The target is a bacterial DUF5615 domain-containing protein.

Target sequence: MLALYLDEDSMDQSLVAALRARGVDVITATEAGMLGRSDSEQLDYATGQGRMLYTFNRGDFYRLHTQYLTEGKSHRGIILAPQQRYSIGEQLRQILDLISVKTIEQMENNVEFIKG

Starting minibinder sequence: SYLEELKELYEKAKKYGVDERFQKSAKNFIEIAKEYEETDDEEEKKLLKEHIKLFIEALKKEIEKAKKKQEQ

Modelled complex:
């Protein structure tokens, strides 16, 4: 099953609880001791844990993805979501839908976005 | 269109043996270009456009590099 890392801005307590109730393996930036770390440090941490990174910071992580490709670096996948677009219930549904249709191989070194 | 351009670049990336991670991301960006054509949200469209263009520029450079290497 795909495992997630939620950055500081995306780790809403209700969302985390709902994901865990559905059996999704989730860790937050707080739990990982990653608060205040750079985008690349967080992506590298998530990658080392075998986790996809879930973030509202779509612009910076799109750019970081392309930078990683150019540098020959790998990551385990990035999920880009719009901030304040969806209720917690809709965010949960969108995440569950994505992970139900994507494999670990499909997500490796790729970006996926939740529709804005 | 970005969609047609990405499809062409993907085939070239395969032909010239561009890094597999770039090839995989190109296939994913084809789907992102479909979303770009379908979305009506101007902010979303701007975001997708900027990142599709960034990726296309990077992929073109990698293809040209791989093509010249093959020709030598």
């Amino acid at each position: 099953m795909l495992a997630l890392y939620l950055d500081e801005d995306s780790m809403d307590q209700s969302l985390v609880a709902a994901l865990r109730a559905r059996g999704v393996d989730v860790i937050t930036a707080t739990e990982a001791g990653m608060l205040g770390r750079s985008d690349s440090e967080q992506l590298d941490y998530a990658t080392g844990q075998g986790r996809m990174l879930y973030t509202f910071n779509r612009g910076d992580f799109y750019r970081l993805h392309t930078q990683y490709l150019t540098e020959g670096k790998s990551h385990r996948g990035i999920i880009l979501a719009p901030q304040q677009r969806y209720s917690i219930g809709e965010q949960l549904r969108q995440i569950l839908d994505l992970i139900s249709v994507k494999t670990i191989e499909q997500m490796e070194n790729n970006v996926e976005f939740i529709k804005g | 269109s970005y969609l047609e351009e990405l499809k062409e670049l993907y085939e070239k990336a395969k032909k010239y043996g561009v890094d597999e991670r770039f090839q995989k991301s190109a296939k994913n960006f084809i789907e992102i270009a479909k979303e770009y054509e379908e979305t009506d949200d101007e902010e979303e469209k701007k975001l997708l456009k900027e990142h599709i263009k960034l990726f296309i520029e990077a992929l073109k450079k990698e293809i040209e590099k791989a093509k010249k290497k093959q020709e030598q």

All structures and binding effects described here are predicted by computer, and none has been measured in a laboratory.

## Position 35

What happens with tryptophan in place of the binder's Glu35, which rests against the target's Phe113 and forms a salt bridge with its Lys115? Predicted binding is reduced, so the starting design remains the template, the design on which changes are made. Tryptophan touches both residues but cannot pair with the lysine's charge, and binder Glu44 loses its salt bridge to target Arg58. The weaker charge pairing probably explains the drop.

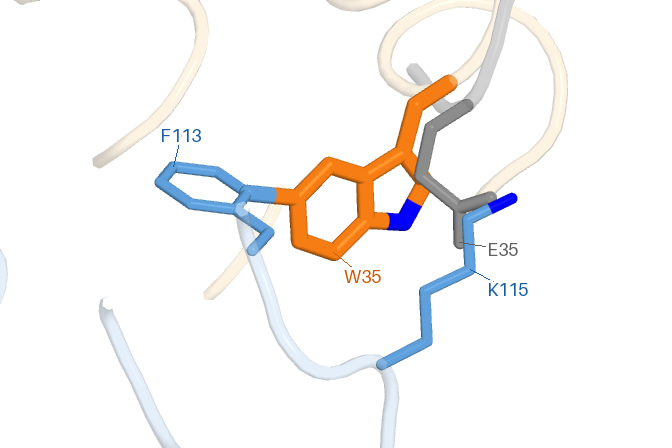
Tryptophan (orange) in place of Glu35 (gray), with target Phe113 and Lys115 (blue). Here and below, any dashes link polar atoms that lie close in one sampled model; the description keeps to bonds found in a majority of the models.

## Position 22

Binder Phe22 lies against target Leu69 and Thr70, so how does tryptophan fare in its place? It is predicted to boost binding, and this variant becomes the template. Tryptophan meets the same residues, so the contacts leave the gain largely unexplained.

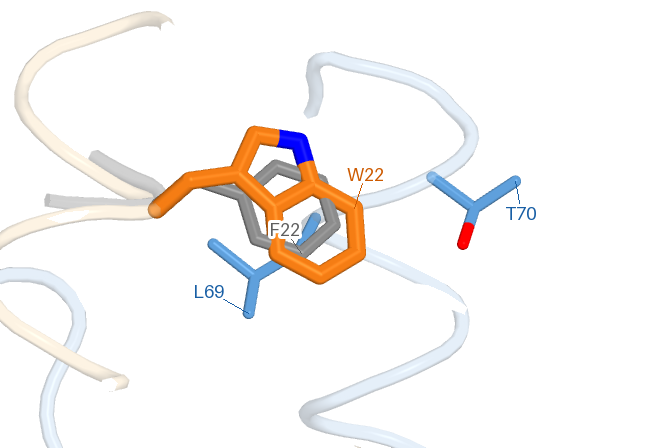
Tryptophan in place of Phe22, with target Leu69 and Thr70.

## Positions 29 and 47

What follows from tyrosine in place of Phe29, which touches target Tyr62, and phenylalanine in place of Leu47, which touches target Arg58? Predicted binding is improved, and both changes join the template. Tyr29 shifts to target His65, while Phe47 spans target Arg58, Tyr62 and Phe113. Fuller packing around these aromatic rings may help, though neither change can be credited alone.

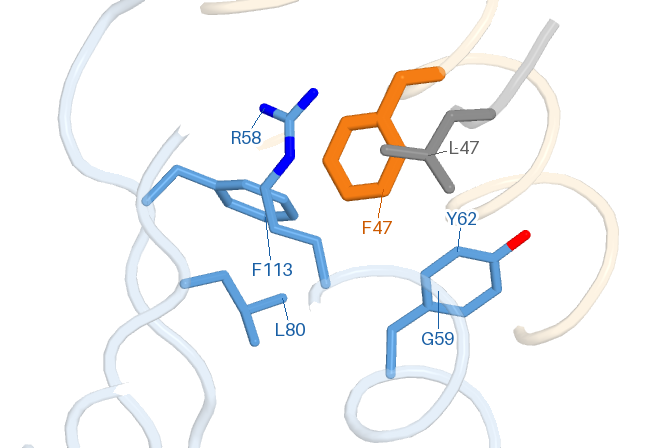
Phenylalanine in place of Leu47, with target Arg58, Tyr62 and Phe113.

## Position 25

Binder Ser25 hydrogen-bonds to target His65 and touches target Leu69, so what does glutamine do in its place? Predicted binding is greatly reduced, and the template keeps serine. The variant cannot be placed reliably on the target, perhaps because this spot has no room for a longer side chain.

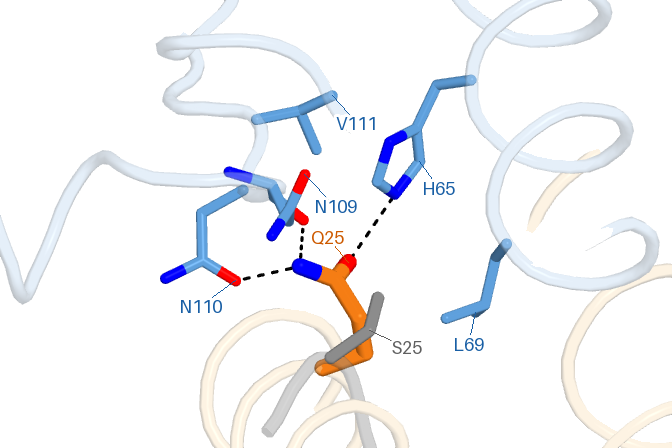
Glutamine in place of Ser25, with target His65 and Leu69.

## Positions 21 and 51

Binder Arg21 hydrogen-bonds to the target's Ser74 and Gly72 backbone, while binder His51 touches target Tyr62 and Phe113. What comes of leucine in place of Arg21 and tyrosine in place of His51? The pair is predicted to diminish binding sharply and is dropped. Tyr51 adds hydrogen bonds to target Gly59 and Tyr62, but Leu21 offers only packing. Losing arginine's bonds or crowding position 51 could be responsible.

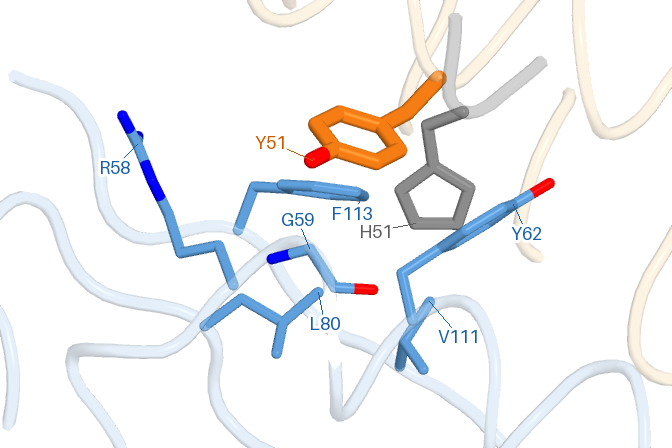
Tyrosine in place of His51, with target Gly59, Tyr62 and Phe113.

## Position 24

What is the effect of arginine in place of Lys24, which hydrogen-bonds to the target backbone at Glu105 and Glu108? Predicted binding is reduced, so lysine stays. Arginine keeps the charge but only grazes target Glu108, Asn109 and Asn110. Lysine's compact amino group probably fits between the backbone oxygens better than arginine's broad, flat tip.

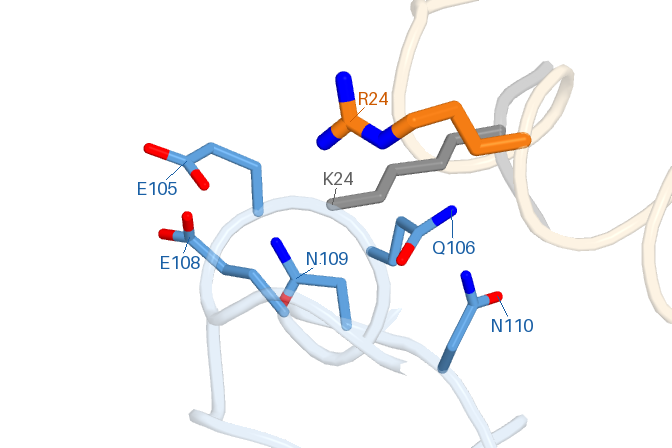
Arginine in place of Lys24, with target Glu105, Glu108 and Asn110.

## Positions 29 and 62

How does the binder fare with leucine in place of Tyr29, which touches target His65, and histidine in place of Glu62, which brushes target Thr70? The changes are predicted to diminish binding, and neither is kept. Leu29 moves to target Tyr62, while His62 stays peripheral. Binder Phe47, Leu48 and His51 each lose contact with a target aromatic ring, suggesting that nearby packing is disturbed.

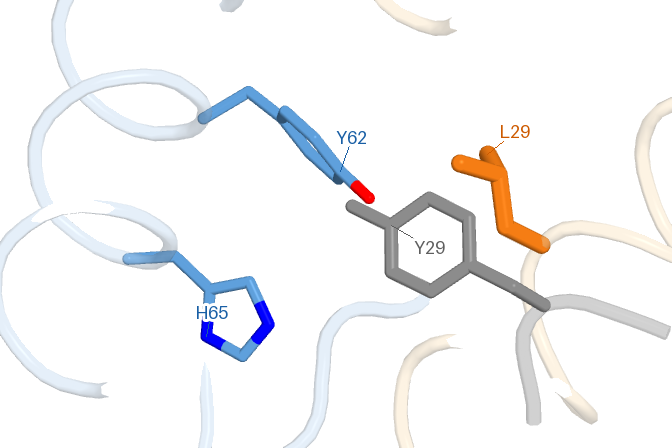
Leucine in place of Tyr29, with target Tyr62 and His65.

## Positions 22 and 55

Binder Trp22 covers target Leu69 and Thr70 and bonds to the Leu69 backbone, and binder Phe55 touches the same leucine. What about alanine in place of Trp22 and tyrosine in place of Phe55? Predicted binding is greatly reduced, and the template stands. Tyr55 keeps its contact, but Ala22 hardly reaches the target, making lost packing at position 22 a plausible cause.

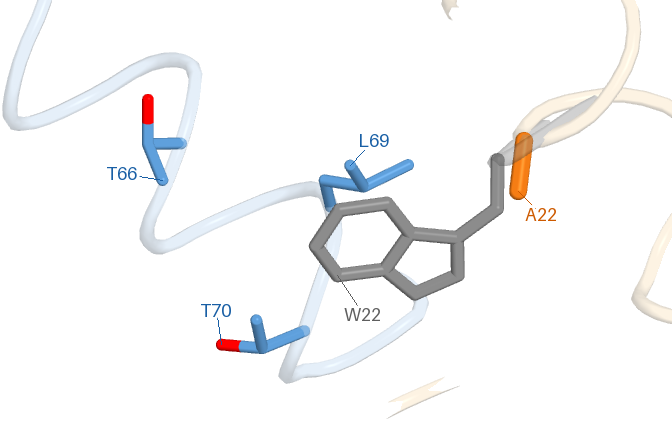
Alanine in place of Trp22, with target Thr66, Leu69 and Thr70.

## Position 54

What does histidine do in place of Leu54, which sits against target Tyr62, Arg63 and Thr66? It is predicted to boost binding greatly and enters the template. His54 keeps those neighbours and hydrogen-bonds to the threonine, which binder Ala58 now also touches. A polar ring probably suits this partly polar surface better than leucine does.

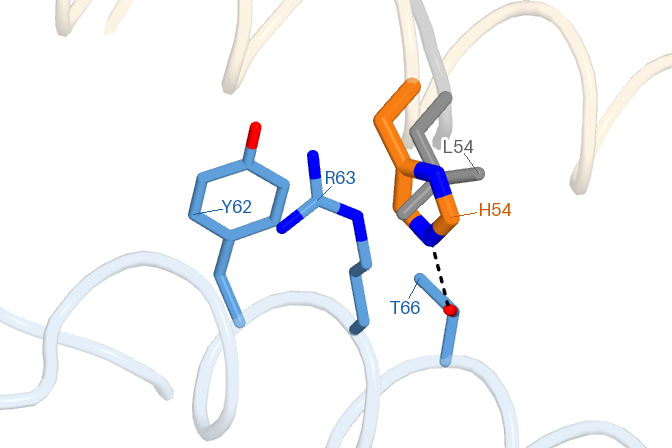
Histidine in place of Leu54, with target Tyr62, Arg63 and Thr66.

## Position 28

Binder Asn28 touches the target's Asn110 and hydrogen-bonds to its Val111 backbone, so what happens with tyrosine in its place? Predicted binding is sharply reduced, and asparagine is retained. Tyrosine keeps both interactions and adds contact with target Glu112 and a backbone bond to target Phe113. These contacts do not explain the loss, though the bulky ring may strain the fit.

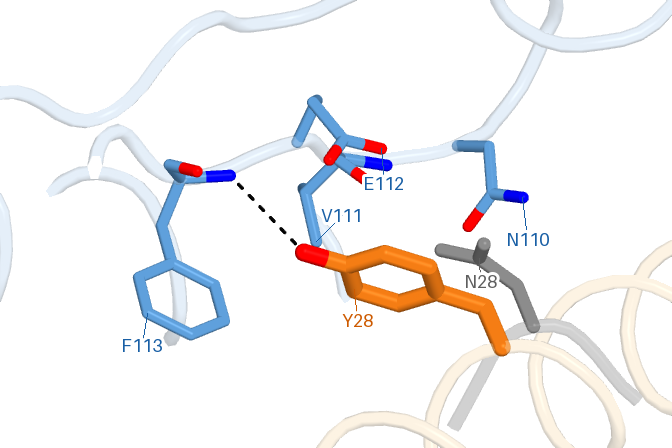
Tyrosine in place of Asn28, with target Asn110, Val111, Glu112 and Phe113.

## Positions 35 and 58

What results from methionine in place of Glu35, the salt-bridge partner of target Lys115, and aspartate in place of Ala58, which touches target Thr66? Predicted binding is greatly reduced, leaving the template as it is. Met35 packs without pairing charges, while Asp58 hydrogen-bonds to the threonine and binder His54 stops packing there. Either disturbance could be costly.

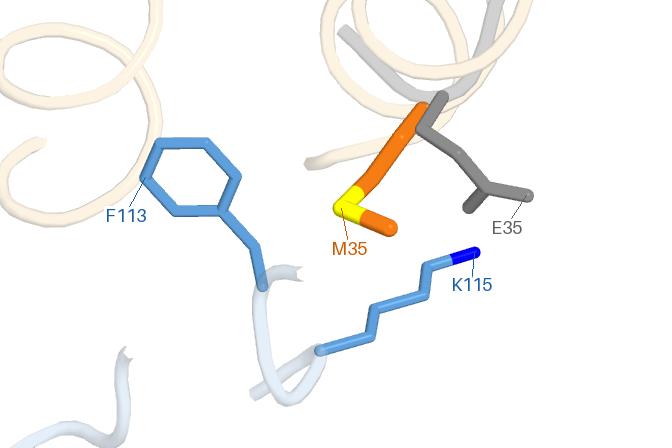
Methionine in place of Glu35, with target Phe113 and Lys115.

## Positions 25 and 50

What if the binder has histidine in place of Ser25, which bonds to target His65, and proline in place of Glu50, which skims target Tyr62? The pair is predicted to diminish binding steeply and is set aside. No dependable bound arrangement emerges. Histidine may overfill the serine's spot, and proline, lacking a backbone amide hydrogen, may disrupt its helix.

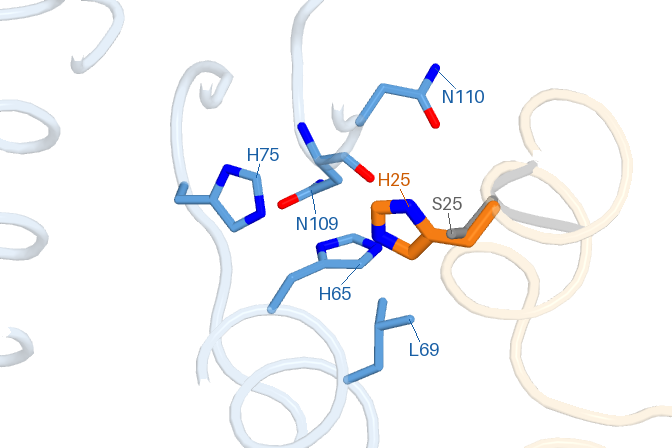
Histidine in place of Ser25, overlaid on the template's pose, with target His65, Leu69 and His75.

## Positions 22 and 51

Binder Trp22 covers target Leu69 and Thr70, and binder His51 touches target Tyr62. How do leucine in place of Trp22 and alanine in place of His51 perform? Predicted binding is improved, making this the new template. Leu22 keeps the packing without tryptophan's backbone bond, and Ala51 meets target Tyr62 and Phe113. Smaller side chains may let the helices settle more snugly, although binder His54 loses its hydrogen bond.

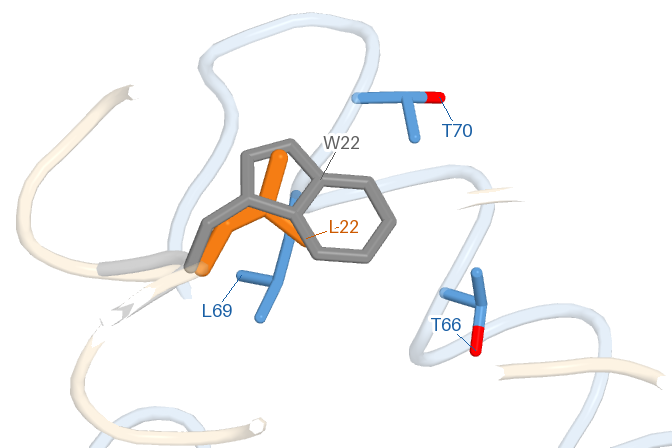
Leucine in place of Trp22, with target Thr66, Leu69 and Thr70.

## Positions 47 and 48

Binder Phe47 spans target Arg58, Tyr62 and Phe113, and binder Leu48 also touches that last ring. What happens with asparagine in place of Phe47 and glutamate in place of Leu48? Predicted binding is greatly reduced, and both changes are discarded. Asn47 makes only glancing contacts, while Glu48 forms a salt bridge with target Arg58. The charge pair apparently cannot replace the hydrophobic packing.

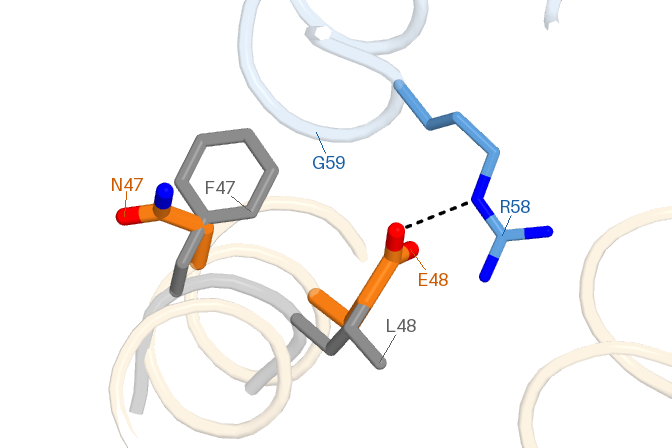
Asparagine and glutamate in place of Phe47 and Leu48, with the template overlaid on the new pose beside target Arg58 and Gly59.

## Positions 41 and 47

What about glutamine in place of Asp41, which forms a salt bridge with target Arg85, and glutamate in place of Phe47, which covers target Arg58, Tyr62 and Phe113? Together they are predicted to diminish binding, so the template holds. Gln41 loses the bridge, and Glu47 packs only against target Arg58. Both lost charge pairing and lost ring contacts probably contribute.

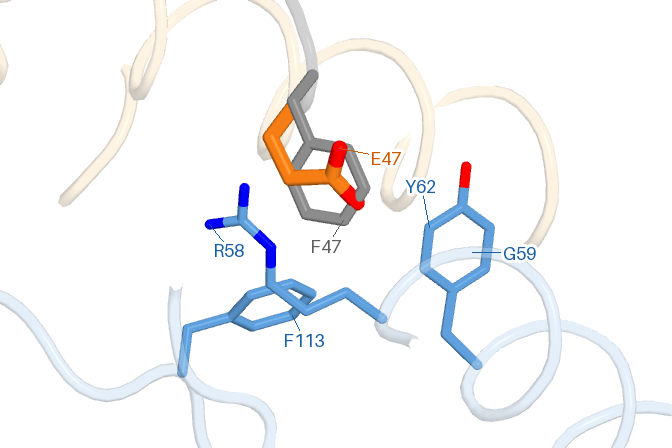
Glutamate in place of Phe47, with target Arg58, Tyr62 and Phe113.

## Position 47

How does isoleucine alone fare in place of Phe47, against that same patch? Predicted binding is essentially unchanged, and the template keeps phenylalanine. Ile47 loses target Phe113 but still touches target Arg58 and Tyr62. A hydrophobic side chain that reaches the tyrosine seems sufficient, even without a ring.

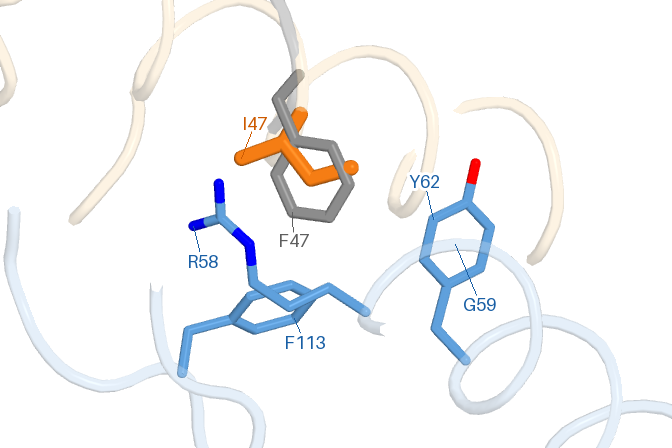
Isoleucine in place of Phe47, with target Arg58, Tyr62 and Phe113.

## Positions 47 and 51

Binder Phe47 and Ala51 both touch target Tyr62 and Phe113. What follows from leucine in place of Phe47 and histidine in place of Ala51, restoring the starting residues? Predicted binding is strongly reduced, and neither is carried forward. Leu47 reaches only target Arg58, while His51 touches both rings and bonds to that arginine's backbone. Thinner packing at 47, extra bulk at 51, or both may be to blame.

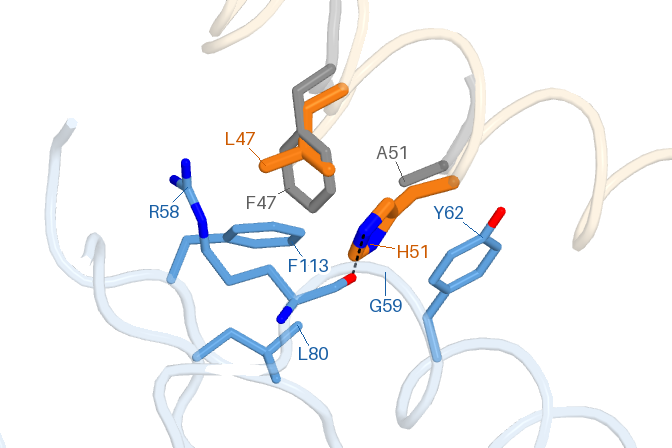
Leucine and histidine in place of Phe47 and Ala51, with target Arg58, Tyr62 and Phe113.

## Positions 22 and 62

What comes of phenylalanine in place of Leu22, which touches target Leu69 and Thr70, and aspartate in place of Glu62, which touches the same threonine? Predicted binding is about unchanged, so the template stays. Phe22 covers the same residues, while the shorter Asp62 scarcely reaches the target. Position 22 appears to accept several sizeable hydrophobic side chains, though opposing effects could be cancelling.

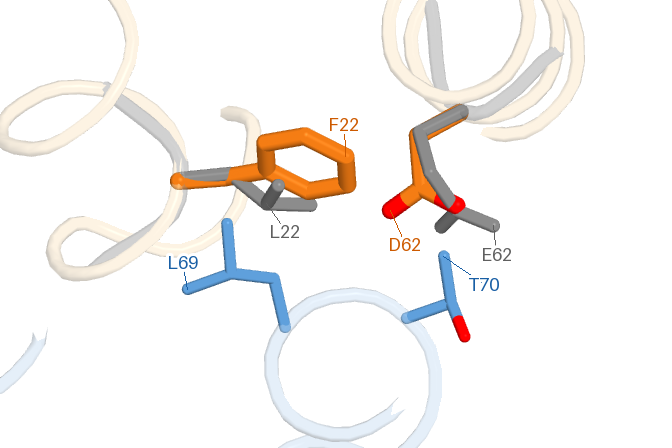
Phenylalanine and aspartate in place of Leu22 and Glu62, with target Leu69 and Thr70.

## Positions 35 and 48

What happens with phenylalanine in place of Glu35, which rests on target Lys115, and tryptophan in place of Leu48, which rests on target Phe113? The changes are predicted to diminish binding greatly and are not adopted. The variant has no trustworthy placement on the target. Two large rings may crowd this region, and removing the acid near the lysine may add to the cost.

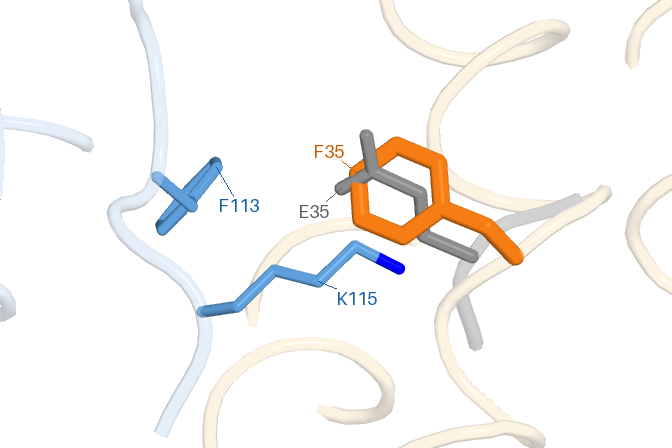
Phenylalanine in place of Glu35, overlaid on the template's pose, with target Phe113 and Lys115.

## What the predictions favor

The best design carries leucine in place of Phe22, tyrosine in place of Phe29, phenylalanine in place of Leu47, alanine in place of His51 and histidine in place of Leu54. Its predicted binding is greatly improved over the start, and its interface is modelled with confidence.

Final sequence: SYLEELKELYEKAKKYGVDERLQKSAKNYIEIAKEYEETDDEEEKKFLKEAIKHFIEALKKEIEKAKKKQEQ

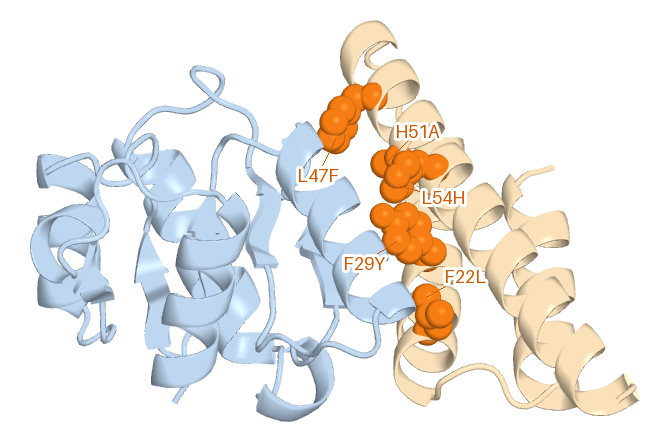
The final complex, with the target pale blue, the binder pale orange and side chains that differ from the start as orange spheres.

The predictions favor a binder that covers the target's Tyr62 and Phe113 with hydrophobic side chains: phenylalanine or isoleucine at 47, supported by Ile32, Leu48 and a small alanine at 51. Histidine is strongly favored over leucine at 54, beside target Arg63 and Thr66. Position 22 suits a hydrophobic residue long enough to reach target Leu69 and Thr70.

Around this packing, they favor keeping the binder's hydrogen-bonding Lys24, Ser25 and Asn28, and probably Arg21. Its acidic Glu35, Asp41 and Glu44 complement the target's basic Lys115, Arg85 and Arg58.

They disfavor larger residues at 25 and 28, arginine at 24 and hydrophobic replacements at 35. Paired changes also caution against polar residues at 47 and 48, rings at 51, alanine at 22 and proline within a helix. Several variants gain hydrogen bonds yet lose predicted binding, so a side chain's fit appears to matter more than the bonds it adds.